Interface edits in an antibody Fv against a UPF0175 family protein

A loop glycine, its backbone open to hydrogen bonding, sits beside a hydrophobic patch on the target, a UPF0175 family protein from Bacteroidota. All structures and outcomes here are computed predictions, untested by experiment.

Target sequence: MSVIITDDILRLANMSEPEFKLELGIFLYSRKILTLGKASEFVGIPKLIFQQALAKREIFVSYDQEEFDQDLAEIKAKYGKS

Starting Fv: VH: QVQLQQPGAELVMPGASVKLSCKASGYTFTDYYMHWVKQRPGEGLEWIGEIFPGNGNTNDNQKFKGKATLTVDKSSSTAYMQLSSLTSEDSAVYYCARGSQPSKTGSAMEYWGQGTSVTVSS VL: DIQMTQSPSSLSASLGGKVTITCKASQDLGVYLAWYQHKPGKGPRLLIHYYSLLLPGIPSRFSGSGSGRDYSFSISNLEPVDIATYYCLQFIRGYTFGAGTKLELK

The two are predicted to dock like this:
């Protein structure tokens, strides 16, 4: 089952789709429903950019060791730092 | 390599219509939004609208409602923009551009065509 | 609709120098701001995505920063190839370009 947010609702709320997804992603992360990685994937922005959006709202990010290791590996793969 | 191929120029008469093409290659055409952008001589860039070739859905700048109509031909991987009721205000370079992420509206335009110069003259 | 005020409209700078271009939005953009380079006869080139992320292949002398409504774009160690017009783009509500900044070298 899926939930559909119509253009009419977005217009009444005075929000664009990117605005709505960002707000919803932040909500789902802050309520501990989604992990940092899953919330940023839902919004469709890079994890580091999502973290910066959280920081602007003074929402502190916690990492576990596995998430940190994966982030480090992605940075190395993208930029070739070895 | 992602490529967007546009004709170099179009010369058209006032009051007529023109259909501009943008042939895509190097990626799955139906997976990414295609945008159109206008630039009049000596002026900046202006977004016209976007189309998702997978389902034909469009998002348009209200300024161009009734002026620009966006379509696609999936079999030829070609996006089209028809400009109607041409006036001198429509003389411009028109770019097509592909969004940066698959199936996502609200992403930046990453790959661009070289533009088609449309000249409306009587 | 979102208005984008880009400044300056033009500037001249010395080879090897640094320039900064700003864009101010009429409302909060979140992270949805990009910077483009445009040279005559070519399509625009995306330099910076999500206000600060350089695209692959873009030299590190290009940078972006900002938050909310106020965004900055800088080029350090200017080279002749940097002669172009630069645009910001908001993409949180539709798409709006700044008016552009024409960069010339002295």
């Amino acid at each position: 089952m899926s939930v559909i947010i119509t253009d009419d609702i977005l217009r009444l709320a005075n929000m664009s789709e990117p605005e709505f997804k960002l707000e919803l992603g932040i909500f789902l992360y802050s309520r501990k429903i989604l992990t940092l990685g899953k919330a940023s994937e839902f919004v469709g922005i890079p994890k580091l950019i999502f973290q910066q959006a959280l920081a602007k709202r003074e929402i502190f990010v916690s990492y576990d060791q596995e998430e940190f290791d994966q982030d480090l590996a992605e940075i190395k793969a993208k930029y070739g730092k070895s | 390599q992602v490529q967007l191929q546009q004709p170099g120029a179009e010369l058209v008469m006032p009051g007529a219509s023109v259909k501009l093409s943008c042939k895509a290659s190097g990626y799955t055409f139906t997976d990414y939004y295609m945008h159109w952008v206008k630039q009049r001589p000596g002026e900046g860039l202006e977004w016209i609208g976007e189309i998702f070739p997978g389902n034909g859905n469009t998002n348009d700048n209200q300024k161009f409602k009734g002026k620009a109509t966006l379509t696609v031909d999936k079999s030829s991987s070609t996006a089209y923009m028809q400009l109607s009721s041409l006036t001198s205000e429509d003389s411009a370079v028109y770019y097509c551009a592909r969004g940066s992420q698959p199936s996502k509206t609200g992403s930046a335009m990453e790959y661009w065509g070289q533009g088609t110069s449309v000249t409306v003259s009587s | 609709d979102i208005q984008m005020t880009q400044s300056p409209s033009s500037l001249s700078a010395s080879l090897g120098g640094k320039v900064t271009i700003t864009c101010k939005a009429s409302q909060d953009l979140g992270v949805y701001l990009a910077w483009y380079q445009h040279k005559p006869g070519k399509g625009p080139r995306l330099l910076i995505h999500y206000y600060s992320l350089l695209l692959p292949g873009i030299p590190s002398r290009f940078s972006g920063s900002g938050s909310g409504r106020d965004y900055s774009f800088s080029i350090s160690n200017l080279e002749p190839v940097d002669i172009a017009t630069y645009y910001c783009l908001q993409f949180i509500r539709g798409y709006t370009f700044g008016a552009g900044t024409k960069l010339e070298l002295k």

Binder residues are marked HC (heavy chain) or LC (light chain), and numbering runs sequentially along each chain. Each mutant is made from the parent, the best design so far.

The first mutant changes LC Asp28 to Glu in CDR-L1, and LC Ile92 to Val and LC Arg93 to Gln in CDR-L3. The aspartate pairs with target Lys56, the isoleucine contacts target Ser16 and Glu19, and the arginine hydrogen-bonds to target Asn14 and pairs with Glu19. The prediction is a looser binder than the parent. No reliable pose emerges, though losing the arginine's charge is a plausible cause.

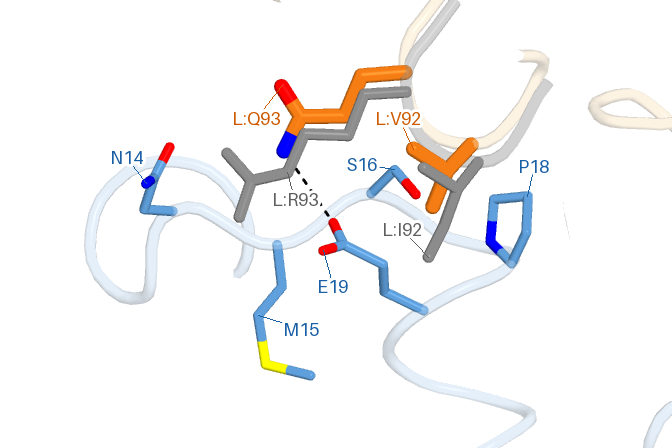
LC Arg93 to Gln and Ile92 to Val, old side chains gray and new ones orange, with target Asn14, Ser16 and Glu19 in blue. Here and below, any dashes link polar atoms that lie close in one sampled model; the text counts only contacts that most of the models share.

Next come LC Tyr32 to Phe and, in CDR-L2, LC Tyr51 to Ile. The first tyrosine rests against target Pro18, Leu22 and Ile45, and the second hydrogen-bonds to target Gln52. In the model, binding appears no better or worse. The phenylalanine keeps target Pro18 and Leu22 while the isoleucine makes no lasting contact, suggesting that neither hydroxyl is essential.

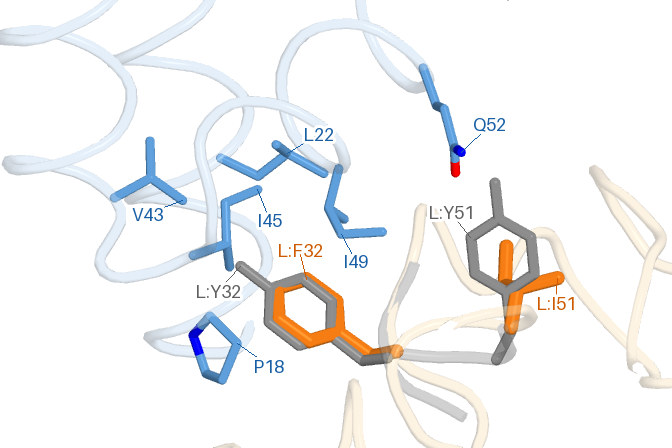
LC Tyr32 to Phe and Tyr51 to Ile, with target Pro18, Leu22, Ile45 and Gln52.

LC Asp28 to Glu is then paired with LC Ser52 to Ala, replacing the partner of target Lys56 and a serine that grazes target Ile49 and Gln52. The target is expected to find this mutant a looser partner. Neither new residue holds a contact, so the longer acid may be poorly placed for the salt bridge.

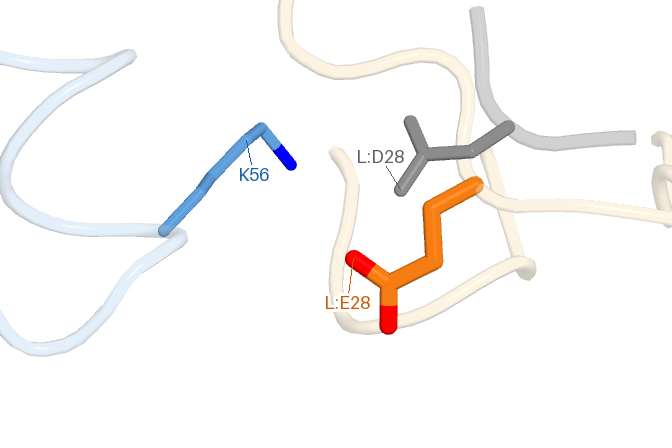
LC Asp28 to Glu, with target Lys56.

Another mutant combines LC Tyr32 to Arg, LC Tyr51 to Gly and LC Phe91 to Tyr. The tyrosines meet the target's hydrophobic patch and Gln52, respectively, and the phenylalanine brushes target Pro18. The binder is predicted to hold on far more loosely than the parent. It cannot be placed with confidence, but a charge beside target Leu22 and Ile45 is probably unfavorable.

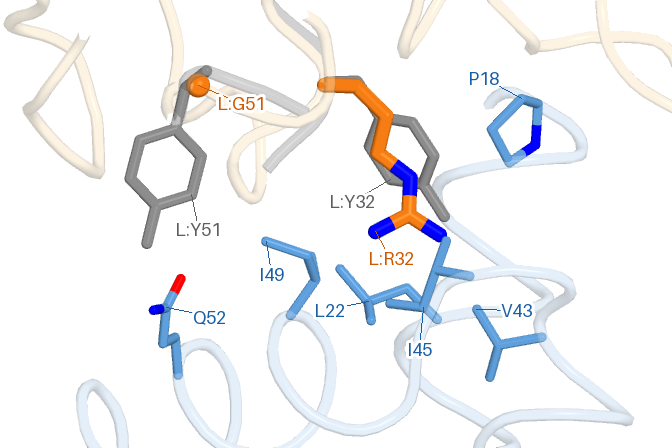
LC Tyr32 to Arg and Tyr51 to Gly, laid onto the parent's pose, with target Leu22, Ile45 and Gln52.

LC Tyr50 to Trp, LC Tyr51 to Ser and LC Leu53 to Val all fall in CDR-L2. The original residues cover target Ile45, Pro46 and Ile49 and hydrogen-bond to target Gln52 and the Gly44 backbone. This mutant is expected to fall short of the parent. The tryptophan keeps the packing, but both hydrogen bonds disappear and the valine reaches only target Ile49, losses that may together explain the decline.

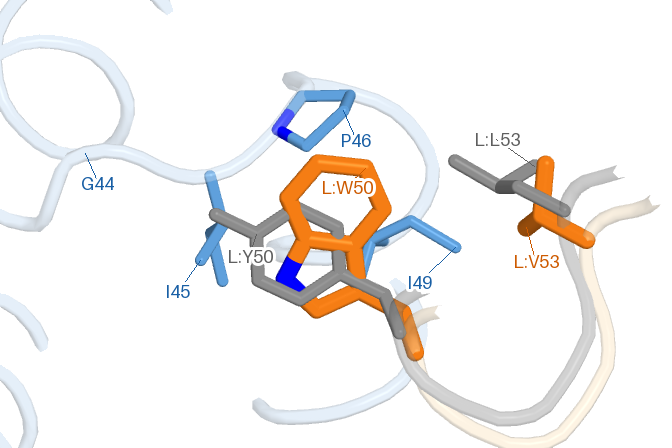
LC Tyr50 to Trp and Leu53 to Val, with target Gly44, Ile45, Pro46 and Ile49.

In the same loop, LC Tyr51 to Asp and LC Leu53 to Phe replace the partner of target Gln52 and a leucine lying on target Pro46 and Ile49. Modelled binding is stronger, and this mutant becomes the parent. The pose shifts: the aspartate takes over target Lys56 from LC Asp28, the phenylalanine meets target Leu72, Ile75, Lys76 and Tyr79, and CDR-H1 reaches target Ser82. The new charge pair and broader packing probably outweigh the contacts given up.

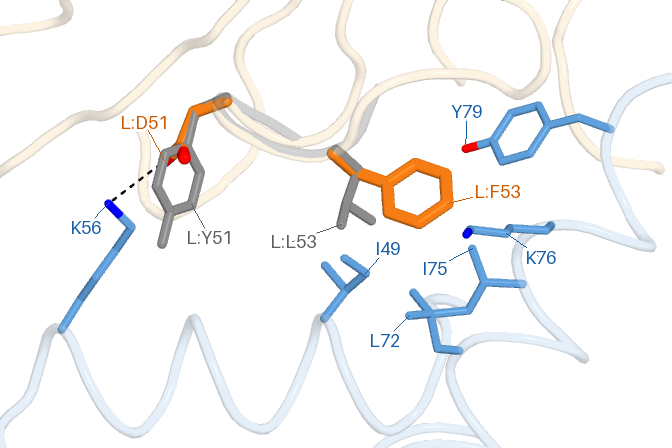
LC Leu53 to Phe and Tyr51 to Asp, with the old binder laid onto the new pose, beside target Lys56, Leu72, Ile75, Lys76 and Tyr79.

On this parent, LC Tyr32 to Phe accompanies LC Pro56 to Leu. The tyrosine touches target Leu22 and Ile45, and the CDR-L2 proline touches target Lys76 and Tyr79. A far looser binder is predicted. The phenylalanine retains its packing, but the leucine disengages and the HC contacts with target Ser82 vanish. That points toward the proline edit, although it is not tested alone.

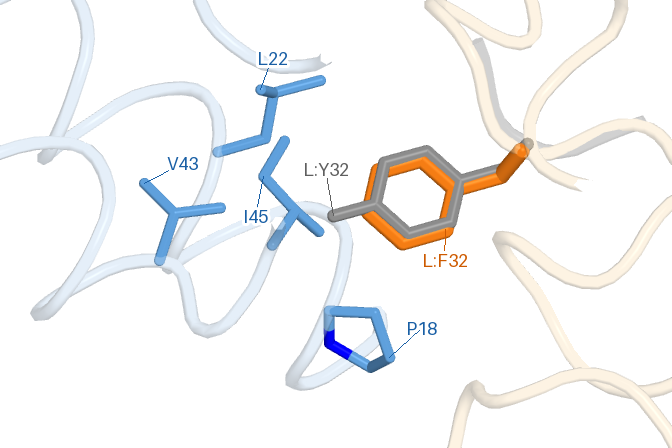
LC Tyr32 to Phe, with target Pro18, Leu22, Val43 and Ile45.

HC Tyr111 to Val and LC Arg93 to Trp alter both CDR3 loops. The tyrosine hydrogen-bonds to the backbone of target Gly80, and the arginine engages target Asn14, Ser16 and Glu19. In the model, the edits leave the binder much worse at binding. No dependable pose results, perhaps because polar anchors are removed from two parts of the site at once.

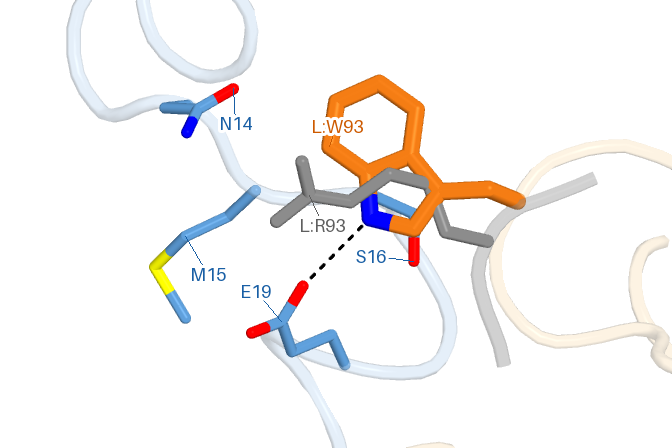
LC Arg93 to Trp, with target Asn14, Met15, Ser16 and Glu19.

LC His49 to Phe in the framework, LC Phe53 to Gln and LC Leu55 to Tyr change three residues that all touch target Tyr79. The target is predicted to find this a much looser partner. None of the replacements holds that tyrosine, and the glutamine only skims target Ile49. Dismantling the shared packing is the likely cause, with no single edit clearly responsible.

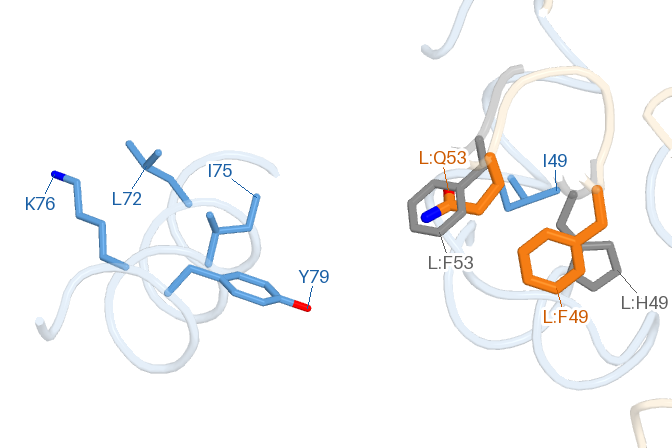
LC Phe53 to Gln and His49 to Phe, with target Ile49, Ile75 and Tyr79.

LC Tyr32 to Asp and LC Tyr50 to Ser replace rings that together cover target Leu22, Ile45, Pro46 and Ile49. The computed hold on the target is far looser than the parent's. The pose is uncertain, but small polar side chains would presumably cover this hydrophobic surface poorly.

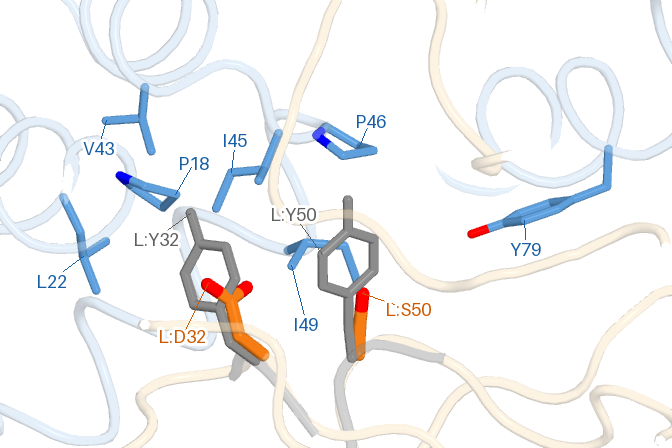
LC Tyr50 to Ser and Tyr32 to Asp, laid onto the parent's pose, with target Leu22, Ile45, Pro46 and Ile49.

The next edits are LC His49 to Val and LC Ile92 to Tyr. The histidine hydrogen-bonds to target Tyr79, while the isoleucine lies against target Glu19 and bonds through its backbone to target Ser16. The mutant is expected to fall far short of the parent. Without a trustworthy pose, contacts cannot explain the result.

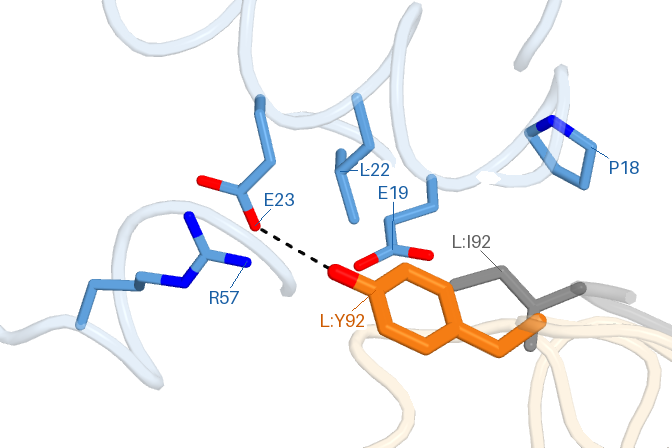
LC Ile92 to Tyr, with target Pro18, Glu19 and Leu22.

LC Asp51 to Phe and LC Ser52 to Asn replace the acid paired with target Lys56 and a serine in light contact with target Gln52. Predicted binding is much weaker than the parent's. Both new residues engage target Gln52, and LC Asp28 pairs with target Arg57. These gains apparently cannot offset losing the bridge to target Lys56 and the HC contacts with target Ser82.

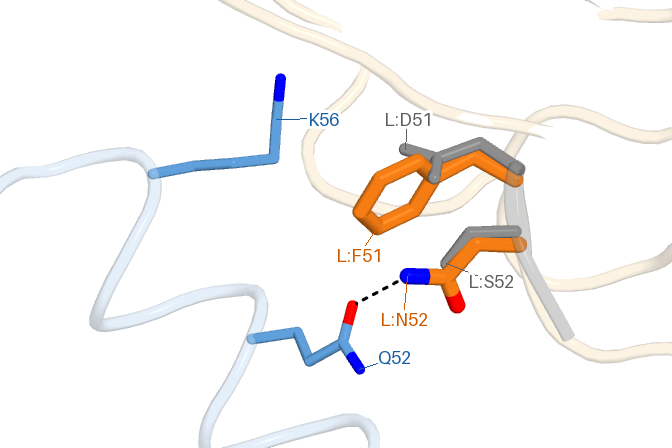
LC Asp51 to Phe and Ser52 to Asn, with target Gln52 and Lys56.

A further mutant carries HC Tyr27 to Gln in CDR-H1, HC Lys104 to Tyr in CDR-H3, and LC His49 to Phe. The old tyrosine touches target Ser82, the lysine has no stable partner, and the histidine bonds to target Tyr79. The prediction is a far tighter binder, and all three edits pass into the new parent. HC Tyr104 hydrogen-bonds to the backbone of target Glu41 and lies against Val43 and Gly44. LC Phe49 still packs against target Tyr79, and HC Gln101 gains bonds to target Lys78 and Tyr79, while HC Gln27 sits free. Fuller engagement of CDR-H3 probably contributes, though no edit is isolated.

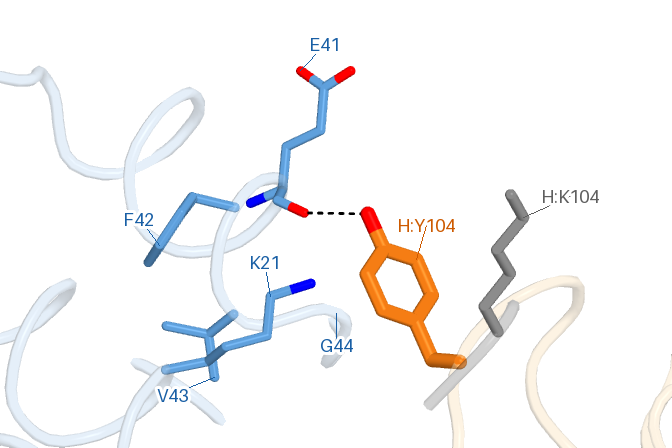
HC Lys104 to Tyr, with the old binder laid onto the new pose, beside target Glu41, Val43 and Gly44.

HC Tyr104 to Phe, LC Phe49 to Leu and LC Leu55 to Ile follow. The outgoing residues contact the target at Glu41, Val43 and Gly44, at Tyr79, and at Gly80, respectively. In the model, this binder appears worse than the parent. Both new LC residues touch target Tyr79, but HC Phe104 keeps only target Gly44, and LC Phe53 loses the packing it has in the parent against target Leu48, Ile49 and Gln52. The missing hydroxyl and thinner packing may both matter.

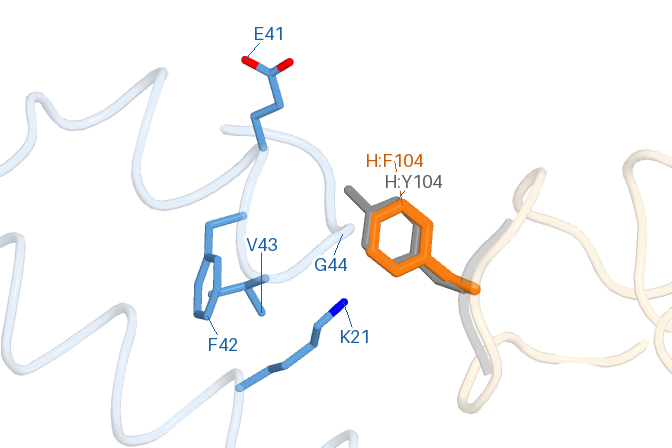
HC Tyr104 to Phe, with target Glu41, Val43 and Gly44.

HC Tyr104 to Phe is also combined with HC Ser100 to Asp, changing the partner of the target Glu41 backbone and a serine resting on target Tyr79. The target is expected to find this a far looser partner. The ring still packs and the aspartate bonds to target Tyr79, but the bond to target Glu41 is gone, as is that from HC Glu110 to target Gly80. Partly burying an acid may add to the cost.

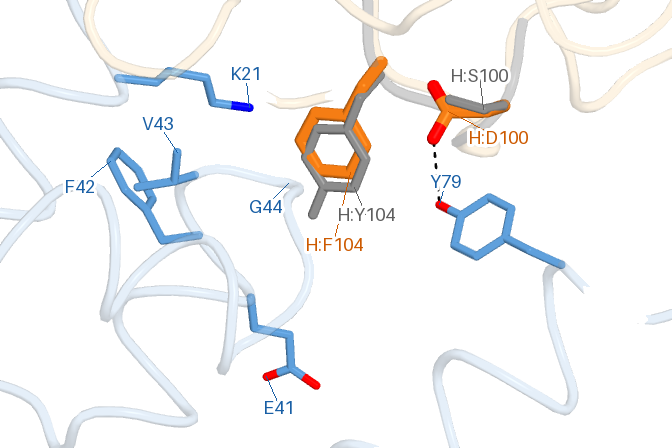
HC Tyr104 to Phe and Ser100 to Asp, with target Lys21, Glu41, Val43, Gly44 and Tyr79.

HC Gln101 to His, HC Thr105 to Ser and LC Arg93 to Lys come together. The glutamine bonds to target Lys78 and Tyr79, the threonine touches target Glu17 and Pro18, and the arginine grips target Asn14 and Glu19. The binder is predicted to hold on much more loosely than the parent. Both new HC residues make only glancing contact, and the lysine keeps the salt bridge but loses the bond to the side chain of target Asn14. Several small losses probably accumulate.

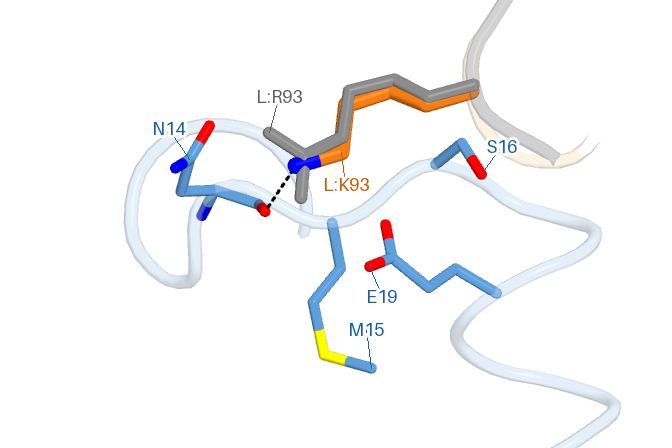
LC Arg93 to Lys, with target Asn14, Met15, Ser16 and Glu19.

The best design overall carries HC Tyr27 to Gln, HC Lys104 to Tyr, LC His49 to Phe, LC Tyr51 to Asp and LC Leu53 to Phe. It is predicted to bind far better than the starting Fv, with a confidently modelled interface.

Final Fv: VH: QVQLQQPGAELVMPGASVKLSCKASGQTFTDYYMHWVKQRPGEGLEWIGEIFPGNGNTNDNQKFKGKATLTVDKSSSTAYMQLSSLTSEDSAVYYCARGSQPSYTGSAMEYWGQGTSVTVSS VL: DIQMTQSPSSLSASLGGKVTITCKASQDLGVYLAWYQHKPGKGPRLLIFYDSFLLPGIPSRFSGSGSGRDYSFSISNLEPVDIATYYCLQFIRGYTFGAGTKLELK

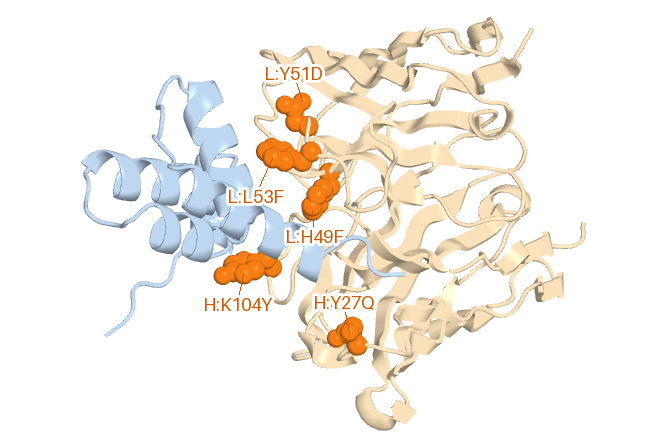
The final complex, target pale blue and binder pale orange, with side chains that differ from the start as orange spheres.

Although the edits come in groups, the predictions favor a consistent set of features. Aromatic rings at LC positions 32, 50 and 53 cover the target's hydrophobic surface at Leu22, Ile45, Pro46, Leu48 and Ile49. An acid at LC 51 meets target Lys56, and arginine at LC 93, beside LC Ile92, supplies both charge and hydrogen bonds to target Glu19 and Asn14. Tyrosine at HC 104 offers a ring for target Val43 and Gly44 and a hydroxyl for the Glu41 backbone. Target Tyr79 is best surrounded by nonpolar LC Phe49 and Pro56 and neutral polar HC Ser100 and Gln101. The predictions disfavor charged or small polar residues on the hydrophobic patch, stripping the packing around target Tyr79, and seemingly conservative swaps that give up a salt bridge or a hydrogen bond to the target's backbone.